Researcher: The target is the anti-Pycsar protein Apyc1 from Spirochaetales.

Target sequence: MKTRPFISNIELTNDGKLSLFFIGTGNAFTKTSFQTNLLLVKGKEHLLIDCGTLCSYAFENLYNGKITDIRNLLLTHPHADHIGGVEEMALAGKYITKQKINLIINDEFKKLLWNQSLRGGIQYSEEGKMTFEDYFNQLKPKQILKKPFEMYEIDAFGMNLKLFRTRHVCTKRDSLKNSQISYGLIIDDKVLFTADTQYNPTQLKFLLDKYKNIEVIFHDCDIKGFSRGVHAAYDELNLLPAEIRAKTYLCHYSEAVNTIDALVDGFAGLAKHWVYYDFD

Starting minibinder: HSAHSRERARLARQIDEAEAKLRAIAERSTSSLVRALAYFLLDSAQFIREMLQEHERAQRAGSGGASVSLEDIRVMLANLIRLTAKLIAS

Backbone model:
């Protein structure tokens, strides 16, 4: 992995390498950064991972992009810092660009997203009652694992994407089947991006043993640990083996990130805005 | 050699000026949004300073492989100055 600085305009194409760009690296409540949303670029293709409440603002006003140029989307879970901008994208696709958003989503999450998150805002139109299919082209990943946790796989936009079910907000303590729908990603078998997750070293070890070519981990981190029931705490992540910490960048963090030194504790660092993470 | 050192010194002064403006905004503004944007742009200024320091180290080492040119750093800094001016005007 190599870092390359953002110059002045966000890139939606490149020379063929996998590149990652964090729109923001903060948690749902950040006031000094933007929410963790991730732009993937590979050759002529792009994929936005999550579009939170502030994503389109940051994209256009800080990175000199146009949100209407984003055609391809993957959503990790239905919290506002991950989906709060999706209504804007759907409406812009329908009425401005006249092109539906390509959305990587399984049937379970599709039903939840439409019925619980979007329908209230965008079902009614002057054209009648709209459906999910009026706004989105579903790209459905294939299930490749059911136990010990669900995994899905799709080849899309020149990338291989594996989704793994995470334990995030549970209605019963630490129960995966009672967790809110939430997925982490493995991208081109090189990058593990947890999205939002409790600390789950068993799942992490399982994935790293199965996918031995993972070079970098971007891991959810609750710096103070006050939300360890829904986010991995920094003190919990410090229990990981040194070889795992050495490839781990922390993301989805609060302003309390200034109270730690991730490098001294053996982490690869913090996920940063203003950089592309480039993979050969 | 001395042309590169003079250009780096000029860019460093421009970073300092932008940071001073952004700190003043962050300290004096009554808008939480304006303060948040000022802190986000201060993070950009620190990143540009790190790129300038990396460029200096790579050239002293004779590696020929700084990740950015001085021209790239100038463009990054011009963008920061533009964003800072927009924030002041708001």
């Amino acid at each position: 992995m190599k870092t390359r600085p953002f110059i002045s305009n966000i890139e939606l194409t490149n020379d063929g390498k996998l590149s990652l760009f964090f729109i923001g690296t903060g948690n749902a409540f950040t006031k000094t950064s933007f929410q963790t949303n991730l732009l993937l670029v590979k050759g002529k293709e792009h994929l936005l991972i999550d579009c939170g409440t502030l994503c389109s603002y940051a994209f256009e006003n800080l990175y000199n992009g146009k949100i209407t140029d984003i055609r391809n989307l993957l959503l990790t879970h239905p919290h506002a810092d991950h989906i709060g901008g999706v209504e804007e994208m759907a409406l812009a696709g329908k009425y401005i660009t006249k092109q539906k958003i390509n959305l990587i989503i399984n049937d379970e999450f599709k039903k939840l997203l439409w019925n619980q998150s979007l329908r209230g805002g965008i079902q009614y139109s002057e054209e009648g009652k709209m459906t999910f299919e009026d706004y989105f082209n579903q790209l459905k990943p294939k299930q490749i694992l059911k136990k010990p946790f669900e995994m899905y796989e799709i080849d899309a936009f020149g990338m291989n994407l594996k989704l793994f079910r995470t334990r995030h907000v549970c209605t019963k303590r630490d129960s995966l089947k009672n967790s809110q729908i939430s997925y982490g990603l493995i991208i081109d078998d090189k990058v593990l991006f947890t999205a939002d997750t409790q600390y789950n070293p068993t799942q992490l070890k399982f994935l790293l043993d199965k996918y031995k070519n993972i070079e970098v981990i971007f891991h959810d981190c609750d710096i103070k640990g006050f939300s360890r029931g829904v986010h991995a705490a920094y003190d919990e992540l410090n229990l990981l083996p040194a070889e795992i910490r050495a490839k781990t960048y922390l993301c989805h963090y609060s302003e309390a990130v200034n109270t730690i030194d991730a490098l001294v504790d053996g982490f690869a660092g913090l996920a940063k805005h203003w950089v592309y993470y480039d993979f050969d | 050699h001395s042309a590169h050192s003079r250009e780096r010194a000029r860019l460093a002064r421009q970073i300092d000026e932008a940071e001073a403006k952004l700190r003043a905004i962050a300290e004096r503004s009554t808008s939480s949004l304006v303060r948040a944007l000022a802190y986000f742009l201060l993070d950009s200024a620190q990143f540009i300073r790190e790129m300038l320091q990396e460029h200096e180290r790579a050239q002293r080492a004779g590696s020929g492989g700084a990740s950015v040119s001085l021209e790239d750093i100038r463009v990054m800094l011009a963008n920061l100055i533009r964003l800072t001016a927009k924030l002041i005007a708001s």

Modeller: The structures and every change in binding are computed predictions, unconfirmed by measurement.

Researcher: What does F40->L/E50->P/L83->F do to the starting binder?

Modeller: It gives a large predicted loss, with no reliable bound structure. The binder's F40 lies against target S33, F34, L62, Y63, H273 and W274, and its E50 forms a salt bridge with target K272. Leucine may fill that site poorly, while proline removes the charge and probably distorts helix 2. Binder L83 only grazes the target.

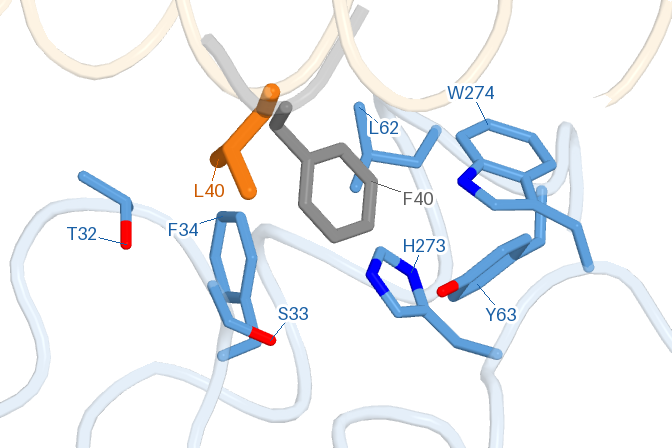
F40->L beside target F34, Y63 and W274, with the old side chain gray, the new one orange and target residues blue. These views use one predicted model apiece and draw its polar contacts as dashes; only those that persist from model to model count as bonds in the text.

Researcher: What about A36->W/V75->I/M76->Y?

Modeller: Predicted affinity is much lower, again without a dependable pose. In the parent, V75 and M76 on helix 3 rest on target I7, with M76 also reaching P5, while A36 skims target K31 and T32. Every replacement is larger, so crowding is plausible.

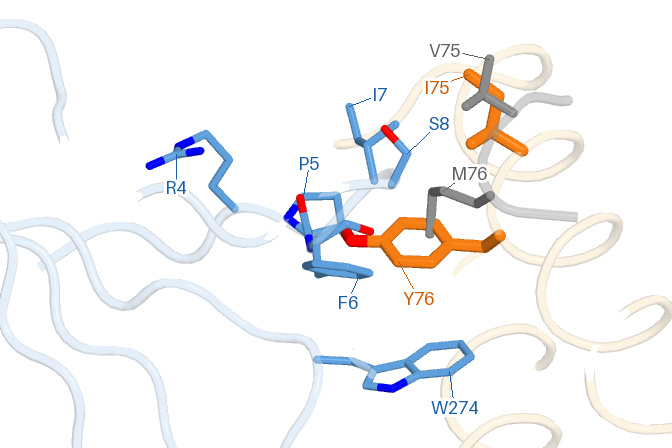
M76->Y and V75->I near target P5, F6 and I7.

Researcher: And F47->V/N79->Y?

Modeller: That mutant is predicted to boost binding greatly and becomes the parent. Binder N79 touched target S8 and hydrogen-bonded to N64. Tyrosine contacts both, adds F6 and bonds to the backbone of L62. On helix 2, V47 keeps target V275 but gives up P5 and W274, and binder F40 and L41 make new contacts with W274. These gains seem to outweigh the hydrogen bonds lost by binder D43 and R82, though neither substitution can be credited alone.

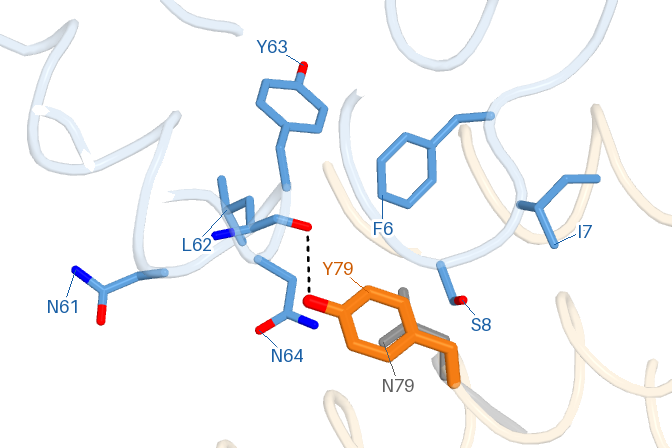
N79->Y among target F6, S8, L62 and N64.

Researcher: How does A36->V/L37->F/E50->L fare?

Modeller: It is predicted to impair binding severely, and no convincing complex emerges. Binder E50 can no longer pair with target K272. The larger side chains at 36 and 37 may also crowd helix 2 where it passes target K31 and L62.

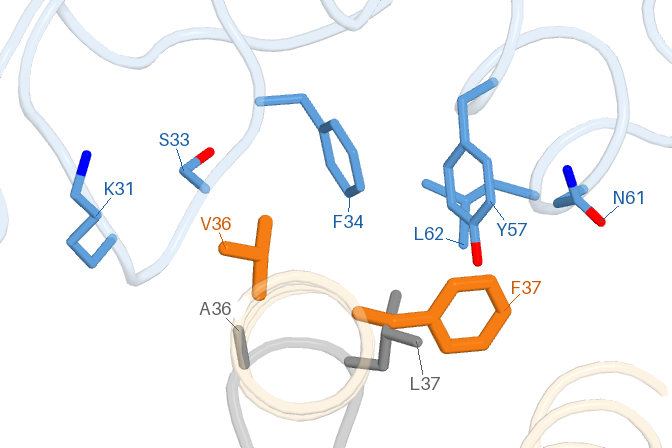
L37->F and A36->V near target K31, F34 and L62.

Researcher: What happens with L37->V/F40->H/I48->V?

Modeller: There is a predicted gain, making this the new parent. Binder H40 retains the phenylalanine's contacts with target F34, L62, H273 and W274 and adds a hydrogen bond to Y63. A ring with polar nitrogens may suit this partly polar site. V37 shifts from target L62 to F34 and Y57, which binder L33 now meets too. Position 48 has no consistent target contact in either form.

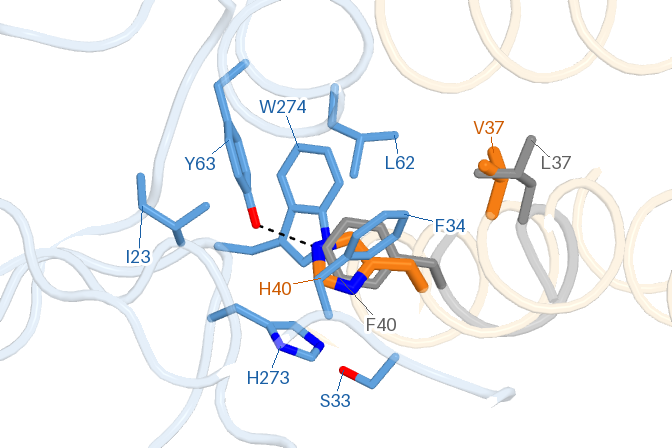
F40->H and L37->V with target F34, L62, Y63, H273 and W274.

Researcher: Does H40->Y/V47->W change anything?

Modeller: Predicted affinity falls sharply. Binder Y40 still hydrogen-bonds to target Y63 and W274, and W47 reaches only V275, as valine did. However, binder L33 and V37 leave target F34, and A36 leaves T32. The bigger rings may displace that end of helix 2, at a cost that new contacts with target H273 and W274 do not cover.

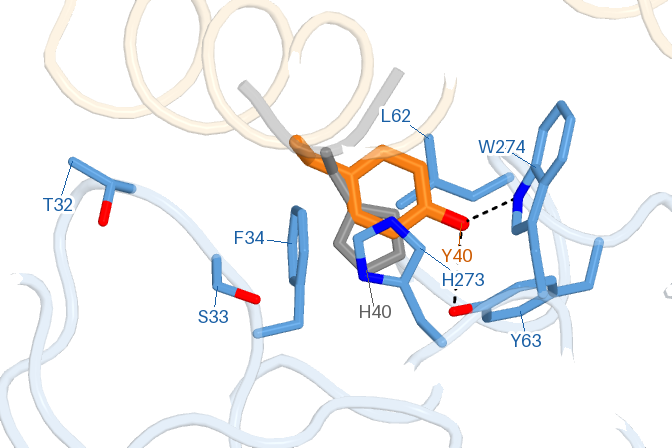
H40->Y with target F34, Y63, H273 and W274.

Researcher: What is the outcome for R35->D/H40->L/L83->F?

Modeller: A large predicted loss, with the binder's placement uncertain. Leucine cannot make H40's side-chain hydrogen bond to target Y63. Binder R35, near target K31, reverses its charge, and binder 83 grows where it meets target L62. L40 and F83 also appeared together earlier, so their effects cannot be separated.

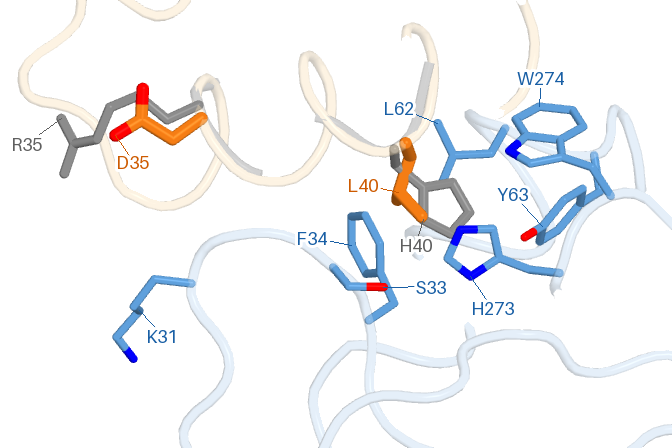
H40->L and R35->D laid onto the parent's pose, near target K31, F34 and Y63.

Researcher: What about V37->L/L41->F/M76->Q?

Modeller: This is predicted to diminish binding. Binder L37 only brushes target F34 and Y57, and binder L33 loses both. F41 moves from target W274 to L62. Q76 keeps target I7 and gains F6 and a bond to the S8 backbone, but lets go of P5. The lost hydrophobic packing probably outweighs the new contacts.

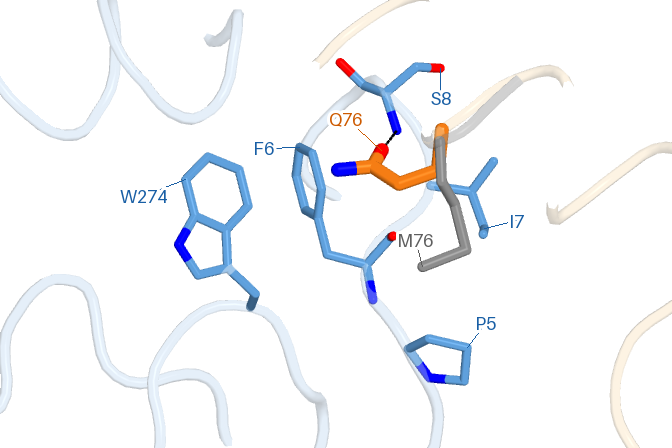
M76->Q beside target P5, F6, I7 and S8.

Researcher: And E50->A/V68->M/M76->F?

Modeller: Predicted affinity drops steeply, and no trustworthy pose remains. Alanine removes the binder's salt bridge to target K272. The other substitutions enlarge the loop residue V68 and stiffen M76, both of which lie against target P5, so they may compete for space there.

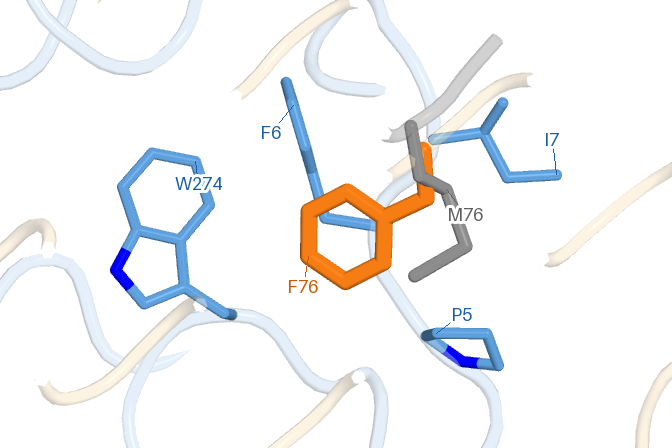
M76->F near target P5, I7 and W274.

Researcher: How does L33->V/Y39->F/Y79->E compare?

Modeller: It is predicted to impair binding heavily. Binder E79 touches target S8 and W274 and bonds to N64, but loses the tyrosine's contacts with F6 and L62. A carboxylate is probably a poor partner for those nonpolar residues. V33 keeps target Y57 but drops F34, while F39 stays on target T32.

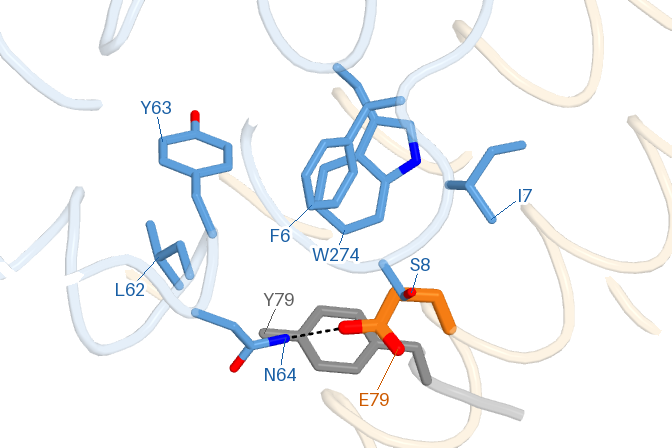
Y79->E among target F6, S8, L62, N64 and W274.

Researcher: What does H40->F/D43->Q do?

Modeller: It brings a predicted loss. Binder F40 occupies much the same site but cannot hydrogen-bond to target Y63. Q43 trades the aspartate's bond to target H273 for one to the T32 backbone, and binder L33 slips off target F34. This fits a preference for histidine at 40, although Q43 could contribute.

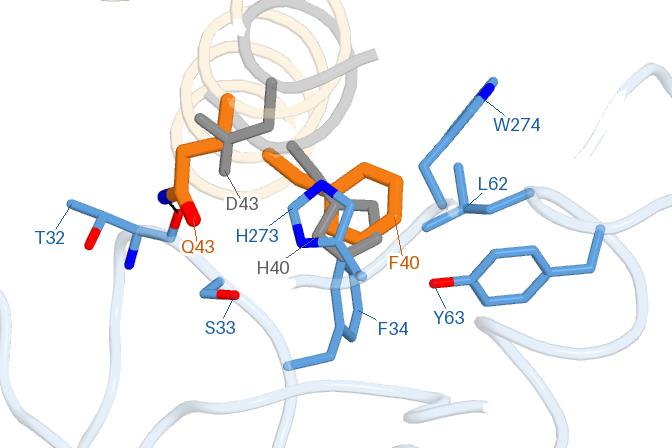
H40->F and D43->Q with target T32, Y63, H273 and W274.

Researcher: And E50->D/Y79->A?

Modeller: Predicted affinity is far lower. Neither new side chain keeps a stable contact. Binder D50 retains the charge but seems too short to reach target K272. A79 gives up the ring's packing on target F6, S8, L62 and N64, along with its hydrogen bonds. Binder M76 also loses target P5.

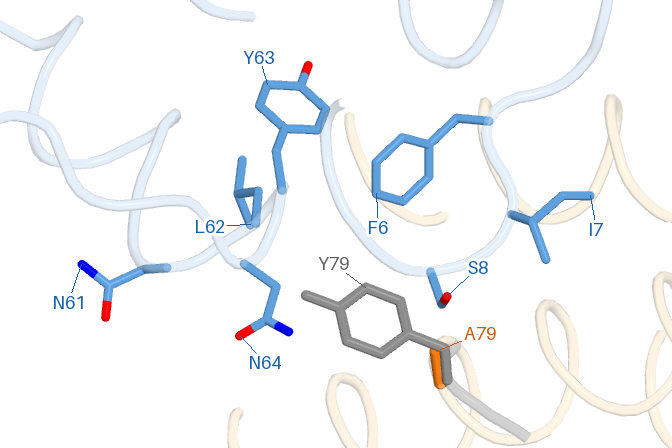
Y79->A near target F6, S8, L62 and N64.

Researcher: What happens with D43->L/M76->W/Y79->Q?

Modeller: The result is a large predicted loss, without a credible bound arrangement. Leucine cannot form binder D43's hydrogen bond to target H273, and Q79 lacks the ring that spanned target F6 and L62. Tryptophan at 76 may also be too bulky beside target P5 and I7.

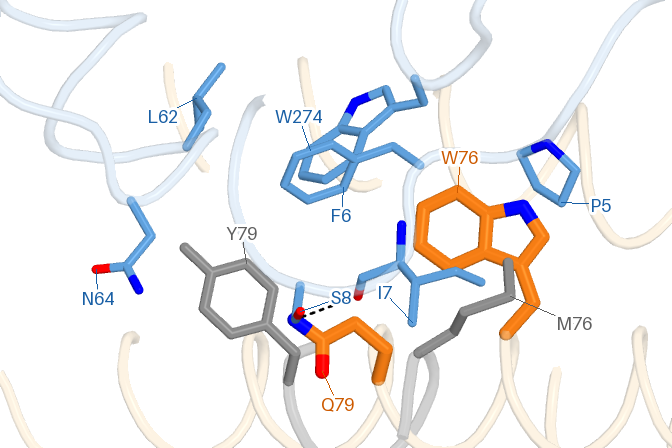
Y79->Q and M76->W near target P5, F6, I7 and L62.

Researcher: How does Y39->N/M51->F/V75->R fare?

Modeller: It is predicted to improve binding and takes over as the parent. Binder M51 touched only target P5, whereas phenylalanine also covers T3, R4 and V275, suggesting that a flat ring suits this strand surface. N39 stays on target T32 and R75 on I7. Binder H40 gains hydrogen bonds to target T32, S33 and H273, though some packing by binder L33, A36 and V37 disappears. The credit belongs to the combination.

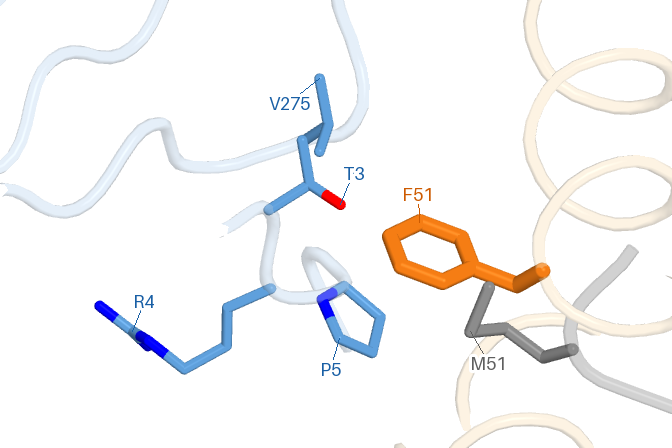
M51->F against target T3, R4, P5 and V275.

Researcher: What about L33->F/F51->Y/L80->F?

Modeller: This mutant is predicted to diminish binding substantially. Binder Y51 hydrogen-bonds to target T3 and R4 but leaves V275, so its hydroxyl may draw the ring away from a useful nonpolar contact. F33 adds target F34, and F80 makes no lasting contact. Binder H40 regains target W274 but loses its bonds to T32 and H273, which could also matter.

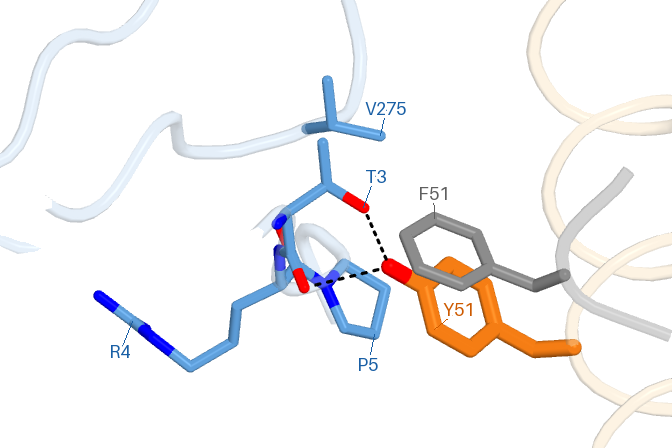
F51->Y with target T3, R4, P5 and V275.

Researcher: And F51->M/Y79->F/R82->K?

Modeller: Predicted affinity is much lower. Binder M51 again reaches only target P5. F79 keeps much of the tyrosine's packing, but loses target I7 and W274 and the hydrogen bonds to L62 and N64. Binder R82 had only grazed target S8, so I suspect the substitutions at 51 and 79 matter more.

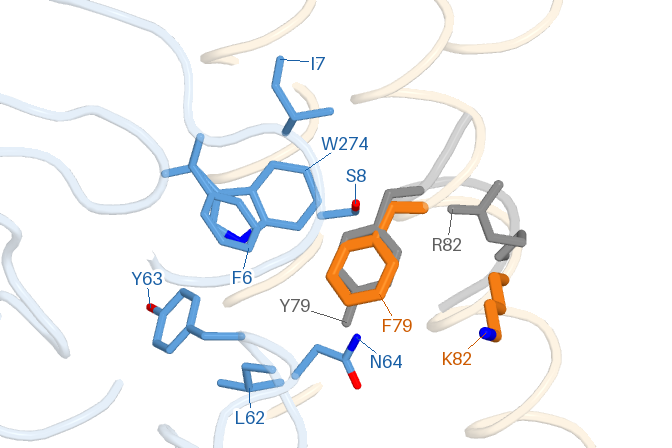
Y79->F and R82->K near target S8, L62 and N64.

Researcher: What does R75->K/L80->F do?

Modeller: It gives a predicted loss, which the substituted residues' own contacts do not explain. Binder K75 still rests on target I7, and F80 now lies against target W274. The effect may be indirect, since binder H40 loses its hydrogen bonds to target T32, S33 and Y63.

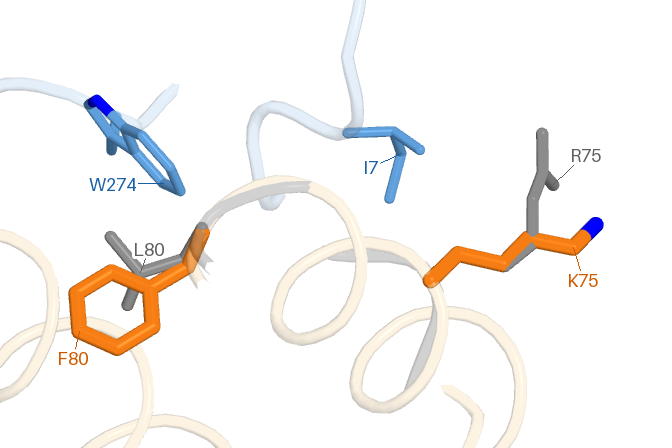
R75->K and L80->F beside target I7 and W274.

Researcher: Which design comes out best overall?

Modeller: The one carrying L37->V/Y39->N/F40->H/F47->V/I48->V/M51->F/V75->R/N79->Y. Its predicted affinity is far higher than the starting binder's, and its interface is modelled with confidence.

Final sequence: HSAHSRERARLARQIDEAEAKLRAIAERSTSSLVRAVANHLLDSAQVVREFLQEHERAQRAGSGGASVSLEDIRRMLAYLIRLTAKLIAS

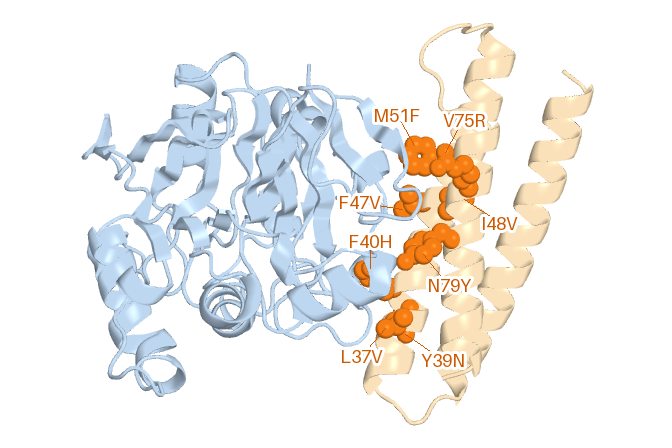
The whole final complex, with the target pale blue, the binder pale orange and side chains that differ from the start as orange spheres.

Researcher: What does this target want from a binder?

Modeller: The predictions favor suitable rings at binder positions 40, 51 and 79, with the caveat that no substitution appears alone. Histidine at 40 packs between target F34 and L62 and hydrogen-bonds to S33, Y63 and H273. Phenylalanine at 51 covers target T3 to P5 and V275. Tyrosine at 79 combines packing on target F6 to S8 with hydrogen bonds to L62 and N64.

Around them, the predictions favor modest aliphatic side chains on the binder: V37 at target F34, L41 and V47 at W274, and flexible M76 at P5 and I7. They disfavor enlarging binder 36 or 37, putting an aromatic at 76, exchanging H40 for leucine or a larger ring, and removing the ring or hydroxyl of Y79. Binder E50 also looks worth keeping, since every mutant replacing it shows a large predicted loss, although its salt bridge to target K272 is not among the final design's contacts.